This site poses a mixed chemical problem: a binder must cover exposed aromatic side chains while accommodating the charged and polar groups around them, which are costly to bury without a partner. The target is a DNA-binding protein, and the binder is a helical, 91-residue minibinder. Structures and outcomes alike are computed, so each verdict reflects a predicted interface rather than a laboratory measurement.

Target sequence: MMVKDNDTVIREFSELVNMTADELEEWLKTEASTDSGWSKDDGSGESVGHESGRNIVEILRKNPKRDPSKYDEDDIPHMRKVVSYCKRHLAQEEKAKQDTGSKSYKSLKNWGHDALKE

Starting binder, the first running best: MTLQQRLNEILDEYPGDDDLWFAAFQFAQAAYNKMEDEPFASAGELRQALQEQAEAWLQDYDPEDRPELRRVFTRQYEIVVEYFRRHILPQ

Modelled complex:
Amino acid sequence: MMVKDNDTVIREFSELVNMTADELEEWLKTEASTDSGWSKDDGSGESVGHESGRNIVEILRKNPKRDPSKYDEDDIPHMRKVVSYCKRHLAQEEKAKQDTGSKSYKSLKNWGHDALKE
Amino acid sequence: MTLQQRLNEILDEYPGDDDLWFAAFQFAQAAYNKMEDEPFASAGELRQALQEQAEAWLQDYDPEDRPELRRVFTRQYEIVVEYFRRHILPQ
Repeated sequence: MMVKDNDTVIREFSELVNMTADELEEWLKTEASTDSGWSKDDGSGESVGHESGRNIVEILRKNPKRDPSKYDEDDIPHMRKVVSYCKRHLAQEEKAKQDTGSKSYKSLKNWGHDALKE
Repeated sequence: MTLQQRLNEILDEYPGDDDLWFAAFQFAQAAYNKMEDEPFASAGELRQALQEQAEAWLQDYDPEDRPELRRVFTRQYEIVVEYFRRHILPQ
């Protein structure tokens, strides 16, 4: 069981998701976004990361001012996954931060993190 | 068998466990990222990277849950490593 409380998840989500809803939605339309994720074997053709990106857009649009007190409680589980993905992959995939052609960079953008915005 | 089918064999032992599903996905995604971005990485290097991620992730769980989660995480990433060794990594 993960022990991270909801307030910590919200704070880390706000720090890690550095793309706006509009920026992420535009990214999700690109071939690079579609090509970067691992696809489930469920016949949909959509990757896990691309699906996550669409969910993040919805989360952000429900709370456009990013008020920590206004995130929908039903979105916390996905926000927790976003934080986990970004932290694990940023820690292990240092090249993602410098190479926009890398799978690591593109995959992080599907999860709301643009490494070039550092 | 596809990588997802192999991982699903473990996940079927833990029906509805969203954390274990997400762990399996993360090991698979990390492996694909590493192999595409570092195409000459060895199976040993892949295993070490995934093992390090699993141990870091275990620190987010209560200590009493860690032994069982470590066993399951290890089963998951060993499946990923063997799949990549057989099907993806250069000879």

## Mutant 1: Q29N

Q: What does shortening the binder's Gln29, in helix 2, do?

A: It is predicted to weaken binding greatly. Gln29 hydrogen-bonds to the backbone of target Trp38 and packs against target Tyr85. Asn29 only hydrogen-bonds to Tyr85, and binder Asn33 loses hold of target Glu93. The shorter amide probably cannot bridge both partners.

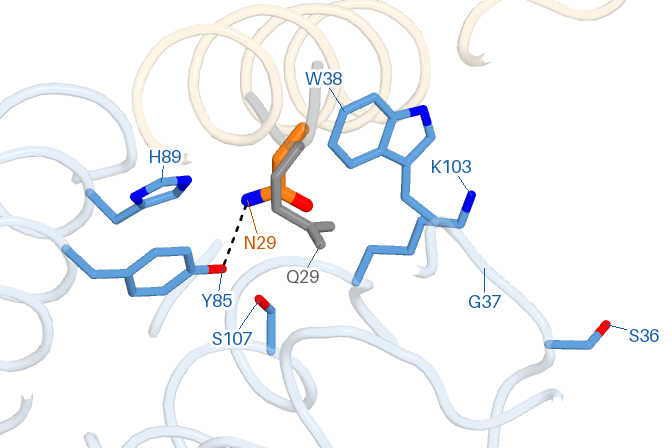
Q29N near target Trp38 and Tyr85, with the old side chain gray, the new one orange and target residues blue. In every panel, a dashed line is a polar contact in that particular model; the discussion ignores those that don't recur across predictions.

## Mutant 2: F25Y

Q: How does a hydroxyl on the binder's Phe25, in helix 2, fare?

A: Predicted affinity is essentially unchanged. Both rings rest against target Trp38, Val48, Tyr85 and Trp111, and tyrosine adds a hydrogen bond to Trp111. That bond may merely repay the cost of taking the hydroxyl out of water.

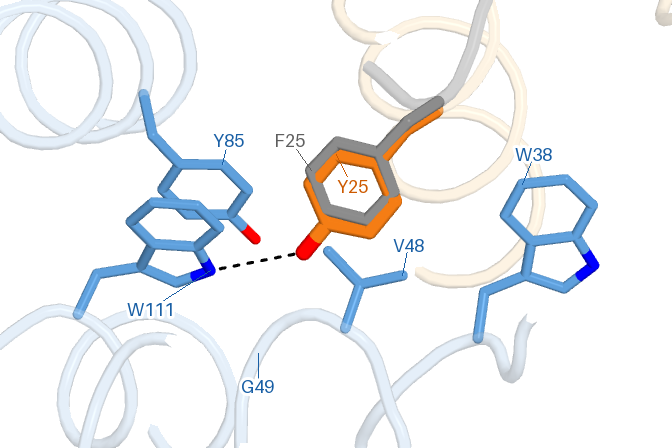
F25Y among target Trp38, Val48, Tyr85 and Trp111.

## Mutant 3: Y61F

Q: What if the binder's loop residue Tyr61 loses its hydroxyl?

A: Predicted binding holds about level. The ring trades target Met1 and Met2 for Arg88. Binder helix 1 gains contacts with target Trp38 and Ser39 but loses Asp41, and binder Asp18 gives up its salt bridge to target Lys81. These exchanges may cancel.

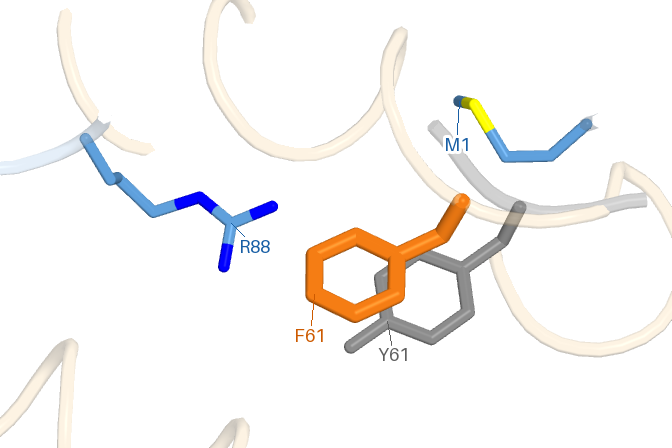
Y61F with target Met1 and Arg88, the old binder overlaid on the new pose.

## Mutant 4: L7A

Q: What follows from trimming the binder's Leu7, in helix 1, to alanine?

A: The change is predicted to impair binding. Leu7 only grazes target Trp38, and Ala7 makes no lasting contact. Nearby, binder Gln4 loses target Trp38 and Asp41, suggesting that leucine helps position this helix.

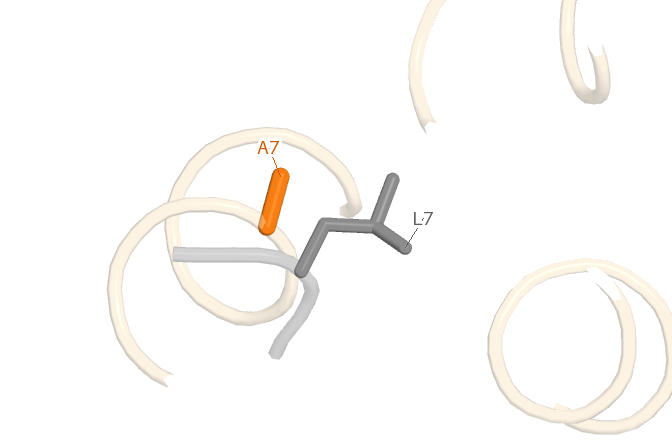
L7A, with the old binder overlaid on the new pose and no target residue close enough to draw.

## Mutant 5: D19L

Q: How does leucine do in place of the binder's Asp19, in helix 2?

A: Predicted affinity is much lower. Asp19 brushes target Met1 and Met2, whereas Leu19 has no stable partner, and binder Gln53 stops packing against target Gln92. These small losses hardly explain the drop. Aspartate may stabilize the start of its helix, where a negative charge is often favorable.

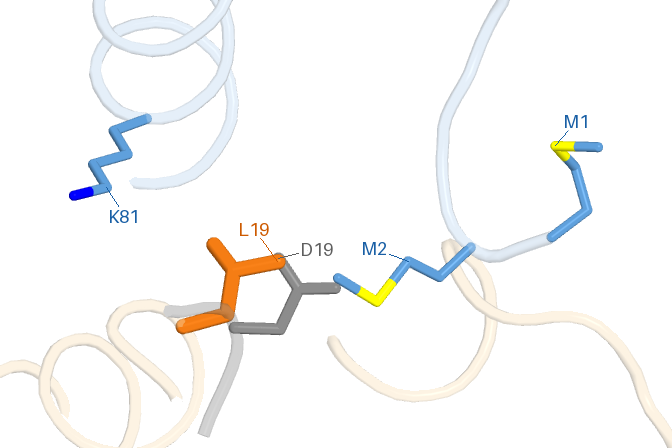
D19L near target Met1, Met2 and Lys81.

## Mutant 6: L7G

Q: What happens with glycine at the binder's position 7?

A: This mutant is predicted to weaken binding. Leucine's light touch on target Trp38 disappears and the binder shifts, with its Gln4 no longer packing against target Trp38 or Asp41. Glycine removes bulk and tends to loosen helices, and either could disturb helix 1.

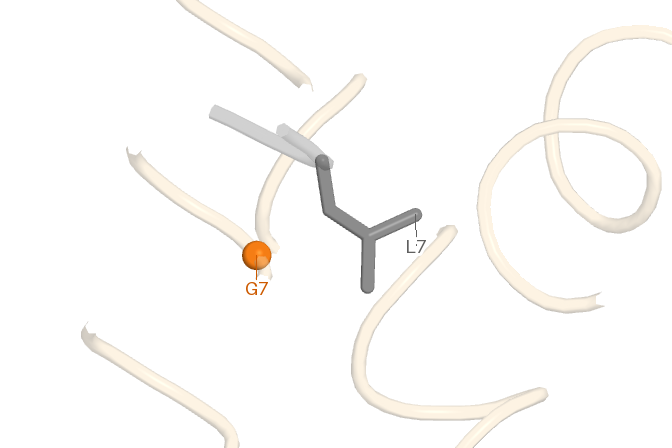
L7G, with the old binder overlaid on the new pose and no target residue near enough to show.

## Mutant 7: L7I

Q: And with isoleucine, an isomer of the binder's Leu7?

A: Predicted affinity falls sharply. Ile7 packs against target Trp38 more fully than leucine does, but the binder moves, and its Gln4 again loses target Asp41. All three replacements suggest that leucine's particular shape, beyond its greasiness, helps seat helix 1.

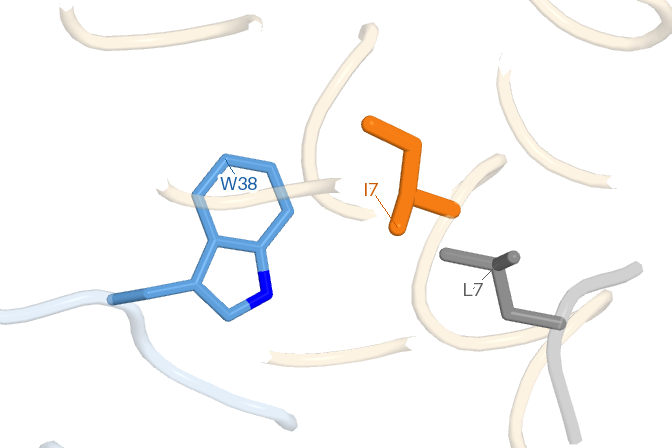
L7I beside target Trp38, the old binder overlaid on the new pose.

## Mutant 8: Q26D

Q: What does an acid in place of the binder's Gln26, in helix 2, do?

A: It is predicted to strengthen binding, and Q26D joins the running best. Gln26 hydrogen-bonds to target Ser84 and His89 and packs against Tyr85 and Arg88. Asp26 concentrates on His89, with both a hydrogen bond and packing, and binder Gln53 also gains a bond to that histidine. A negative charge plausibly suits a patch bordered by Arg88.

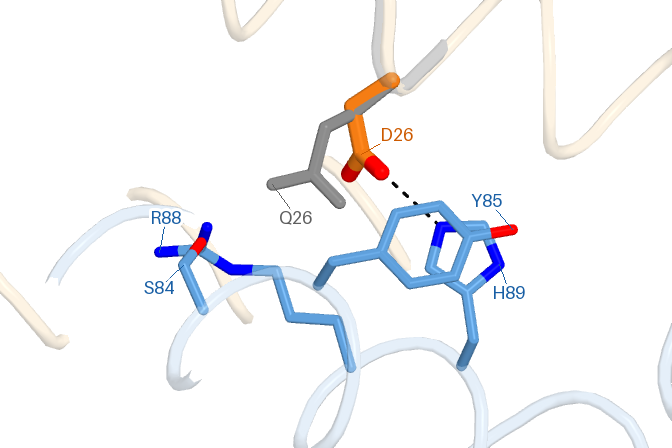
Q26D with target Ser84, Tyr85, Arg88 and His89.

## Mutant 9: A56F

Q: How does a ring at the binder's Ala56, in helix 3, fare?

A: It leaves predicted affinity much the same. Alanine skims target Arg88 and Gln92, while phenylalanine lies against Ala91 and Gln92. The added packing may be offset as binder Leu3 leaves target Trp38 and binder Asp12 nears the like-charged target Asp41.

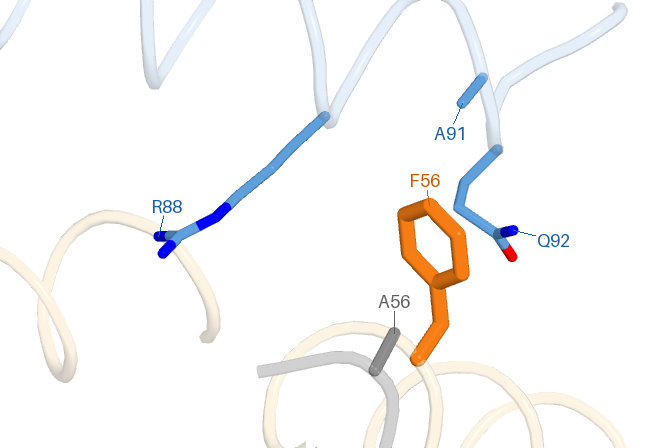
A56F near target Arg88, Ala91 and Gln92, the old binder overlaid on the new pose.

## Mutant 10: W21Y

Q: What if the binder's Trp21, in helix 2, becomes tyrosine?

A: The change is predicted to improve binding, so the running best now carries Q26D+W21Y. Tryptophan packs against target Val48, whereas tyrosine only brushes Val48 and Lys40. Binder Asn8 gains hydrogen bonds to target Trp38 and the Ser39 backbone, plus packing on Lys40, though binder Asp18 loses its salt bridge to target Lys81. The smaller ring may let helix 1 settle better against this target loop.

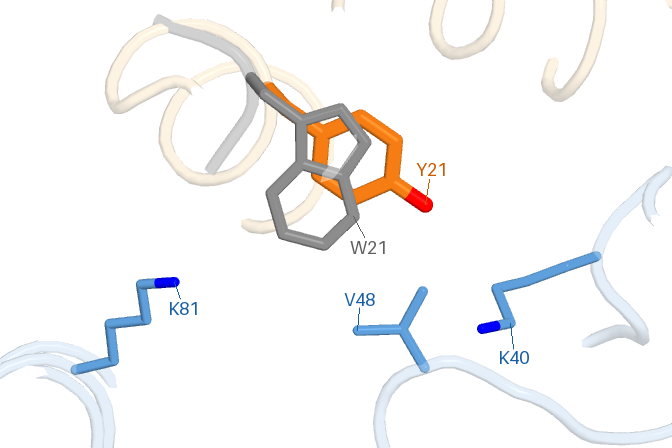
W21Y near target Lys40, Val48 and Lys81.

## Mutant 11: F22T

Q: What comes of swapping the binder's Phe22, in helix 2, for threonine?

A: Predicted affinity is far lower. Phe22 packs against target Lys81 and Trp111, but Thr22 scarcely reaches Lys81 and Ser84. Binder Asp26 also loses its hydrogen bond to target His89. A small polar residue probably cannot cover the tryptophan ring and lysine's hydrocarbon stem.

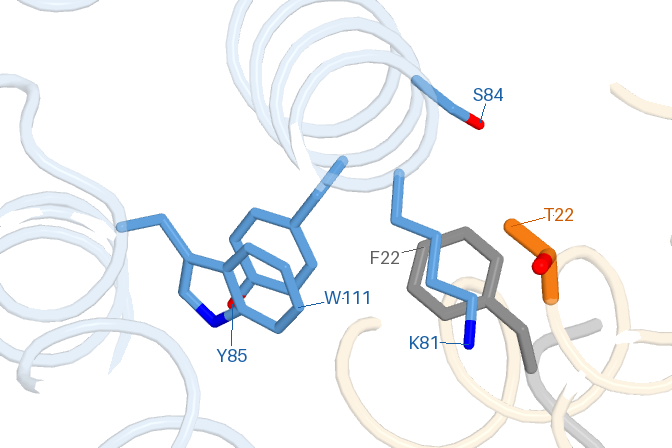
F22T with target Lys81, Ser84, Tyr85 and Trp111.

## Mutant 12: A30N

Q: What does an amide at the binder's Ala30, in helix 2, do?

A: Predicted binding hardly moves. Alanine sits at the fringe of target His89 and Glu93, and asparagine hydrogen-bonds to Glu93. That bond may be worth little more than the bonds to water it replaces.

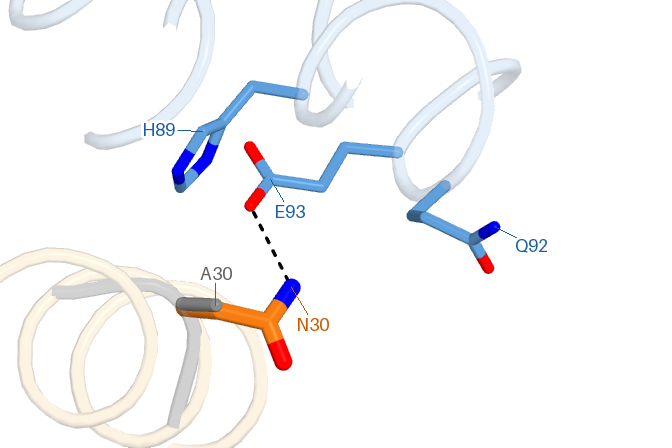
A30N near target His89, Gln92 and Glu93.

## Mutant 13: D62E

Q: How does lengthening the binder's loop residue Asp62 turn out?

A: There is no appreciable change in predicted affinity. Glutamate keeps the packing against target Met1 but loses aspartate's hydrogen bonds to the Met1 and Met2 backbone. Bonds to this possibly mobile chain end seem to count for little.

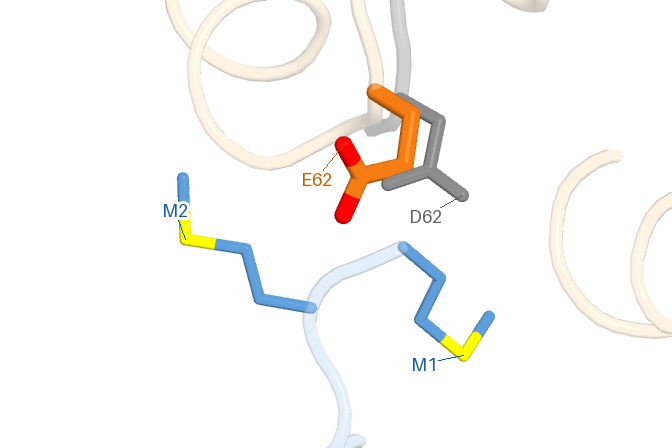
D62E beside target Met1 and Met2.

## Mutant 14: K34L

Q: What if leucine replaces the binder's Lys34, in helix 2?

A: It is predicted to impair binding severely. Lys34 has no persistent target contact, and Leu34 just grazes target Gln92 and Glu93, so the contacts do not explain the result. Lysine's charge might complement Glu93 from a distance or support the binder's own fold.

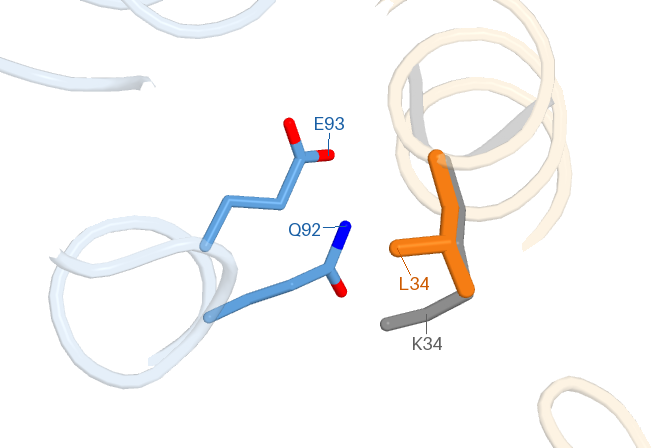
K34L near target Gln92 and Glu93.

## Mutant 15: A28Y

Q: How does tyrosine fare at the binder's Ala28, in helix 2?

A: This mutant is predicted to weaken binding drastically. Alanine's methyl group fits against target Trp38. With tyrosine, the binder cannot be placed reliably, so its new contacts are unknown. The ring probably takes up space that Trp38 needs.

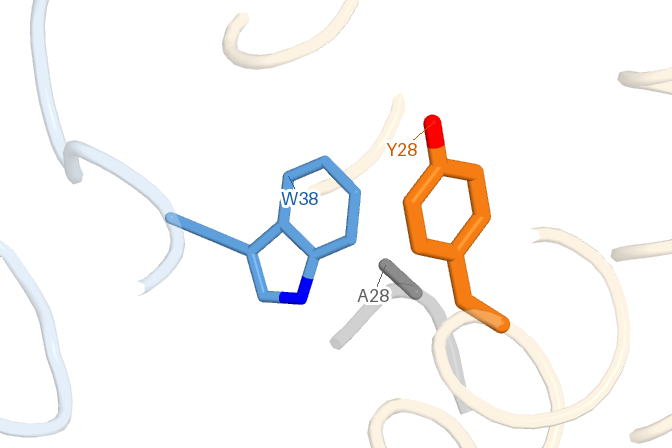
A28Y beside target Trp38.

## Mutant 16: Q53R

Q: What does arginine do in place of the binder's Gln53, in helix 3?

A: Predicted affinity drops steeply. Gln53 lightly touches target Gln92, while Arg53 packs against Arg88, His89 and Gln92 and hydrogen-bonds to the last two. However, it brings positive charge beside Arg88, and binder Asn8 loses its grip on target Trp38, Ser39 and Lys40. Either cost could outweigh the new contacts.

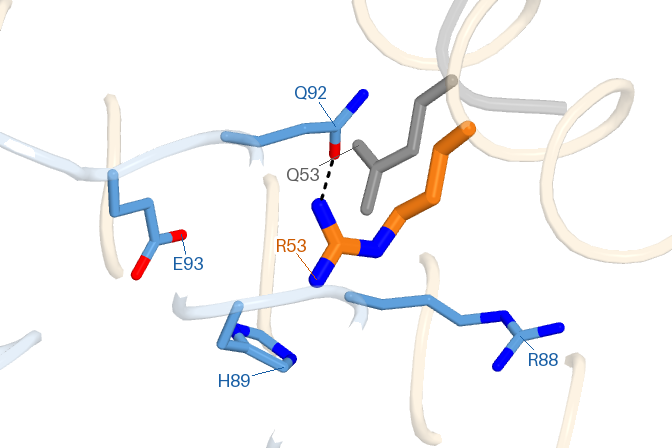
Q53R with target Arg88, His89, Gln92 and Glu93, the old binder overlaid on the new pose.

## What the target wants

The best design overall is Q26D+W21Y. Its predicted affinity is far higher than the starting binder's, and its interface is modelled with confidence.

Final sequence: MTLQQRLNEILDEYPGDDDLYFAAFDFAQAAYNKMEDEPFASAGELRQALQEQAEAWLQDYDPEDRPELRRVFTRQYEIVVEYFRRHILPQ

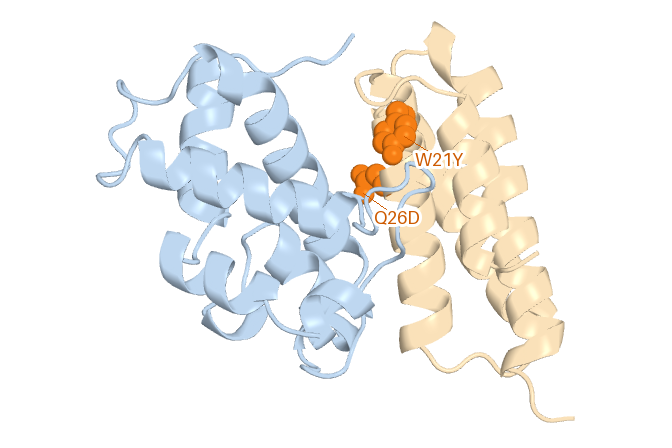
The final complex, with the target pale blue, the binder pale orange and the changed side chains as orange spheres.

The predictions favor an interface built around binder helix 2. They call for an aromatic ring at position 22 against target Lys81 and Trp111, and phenylalanine or tyrosine at 25 against target Val48, Tyr85 and Trp111. Target Trp38 is best met by a small residue at binder position 28 and leucine at 7, with binder Gln4, Asn8 and Tyr32 around it. Tyrosine is preferred to tryptophan at 21.

On the polar side, the predictions favor glutamine's reach at binder position 29 and aspartate at 26, which in the final model forms a salt bridge with target Arg88 and a hydrogen bond with His89. Binder Asn33, Asp37, Trp57 and Asp60 extend the interface, though none is tested by a change. Positions 30, 56, 61 and 62 tolerate the replacements tried, without gain.

The predictions argue against shrinking binder Phe22 or Gln29, reshaping Leu7, crowding target Trp38, or placing arginine at 53 beside target Arg88. They also disfavor leucine in place of binder Asp19 or Lys34, even though those charged residues make little or no direct contact with the target.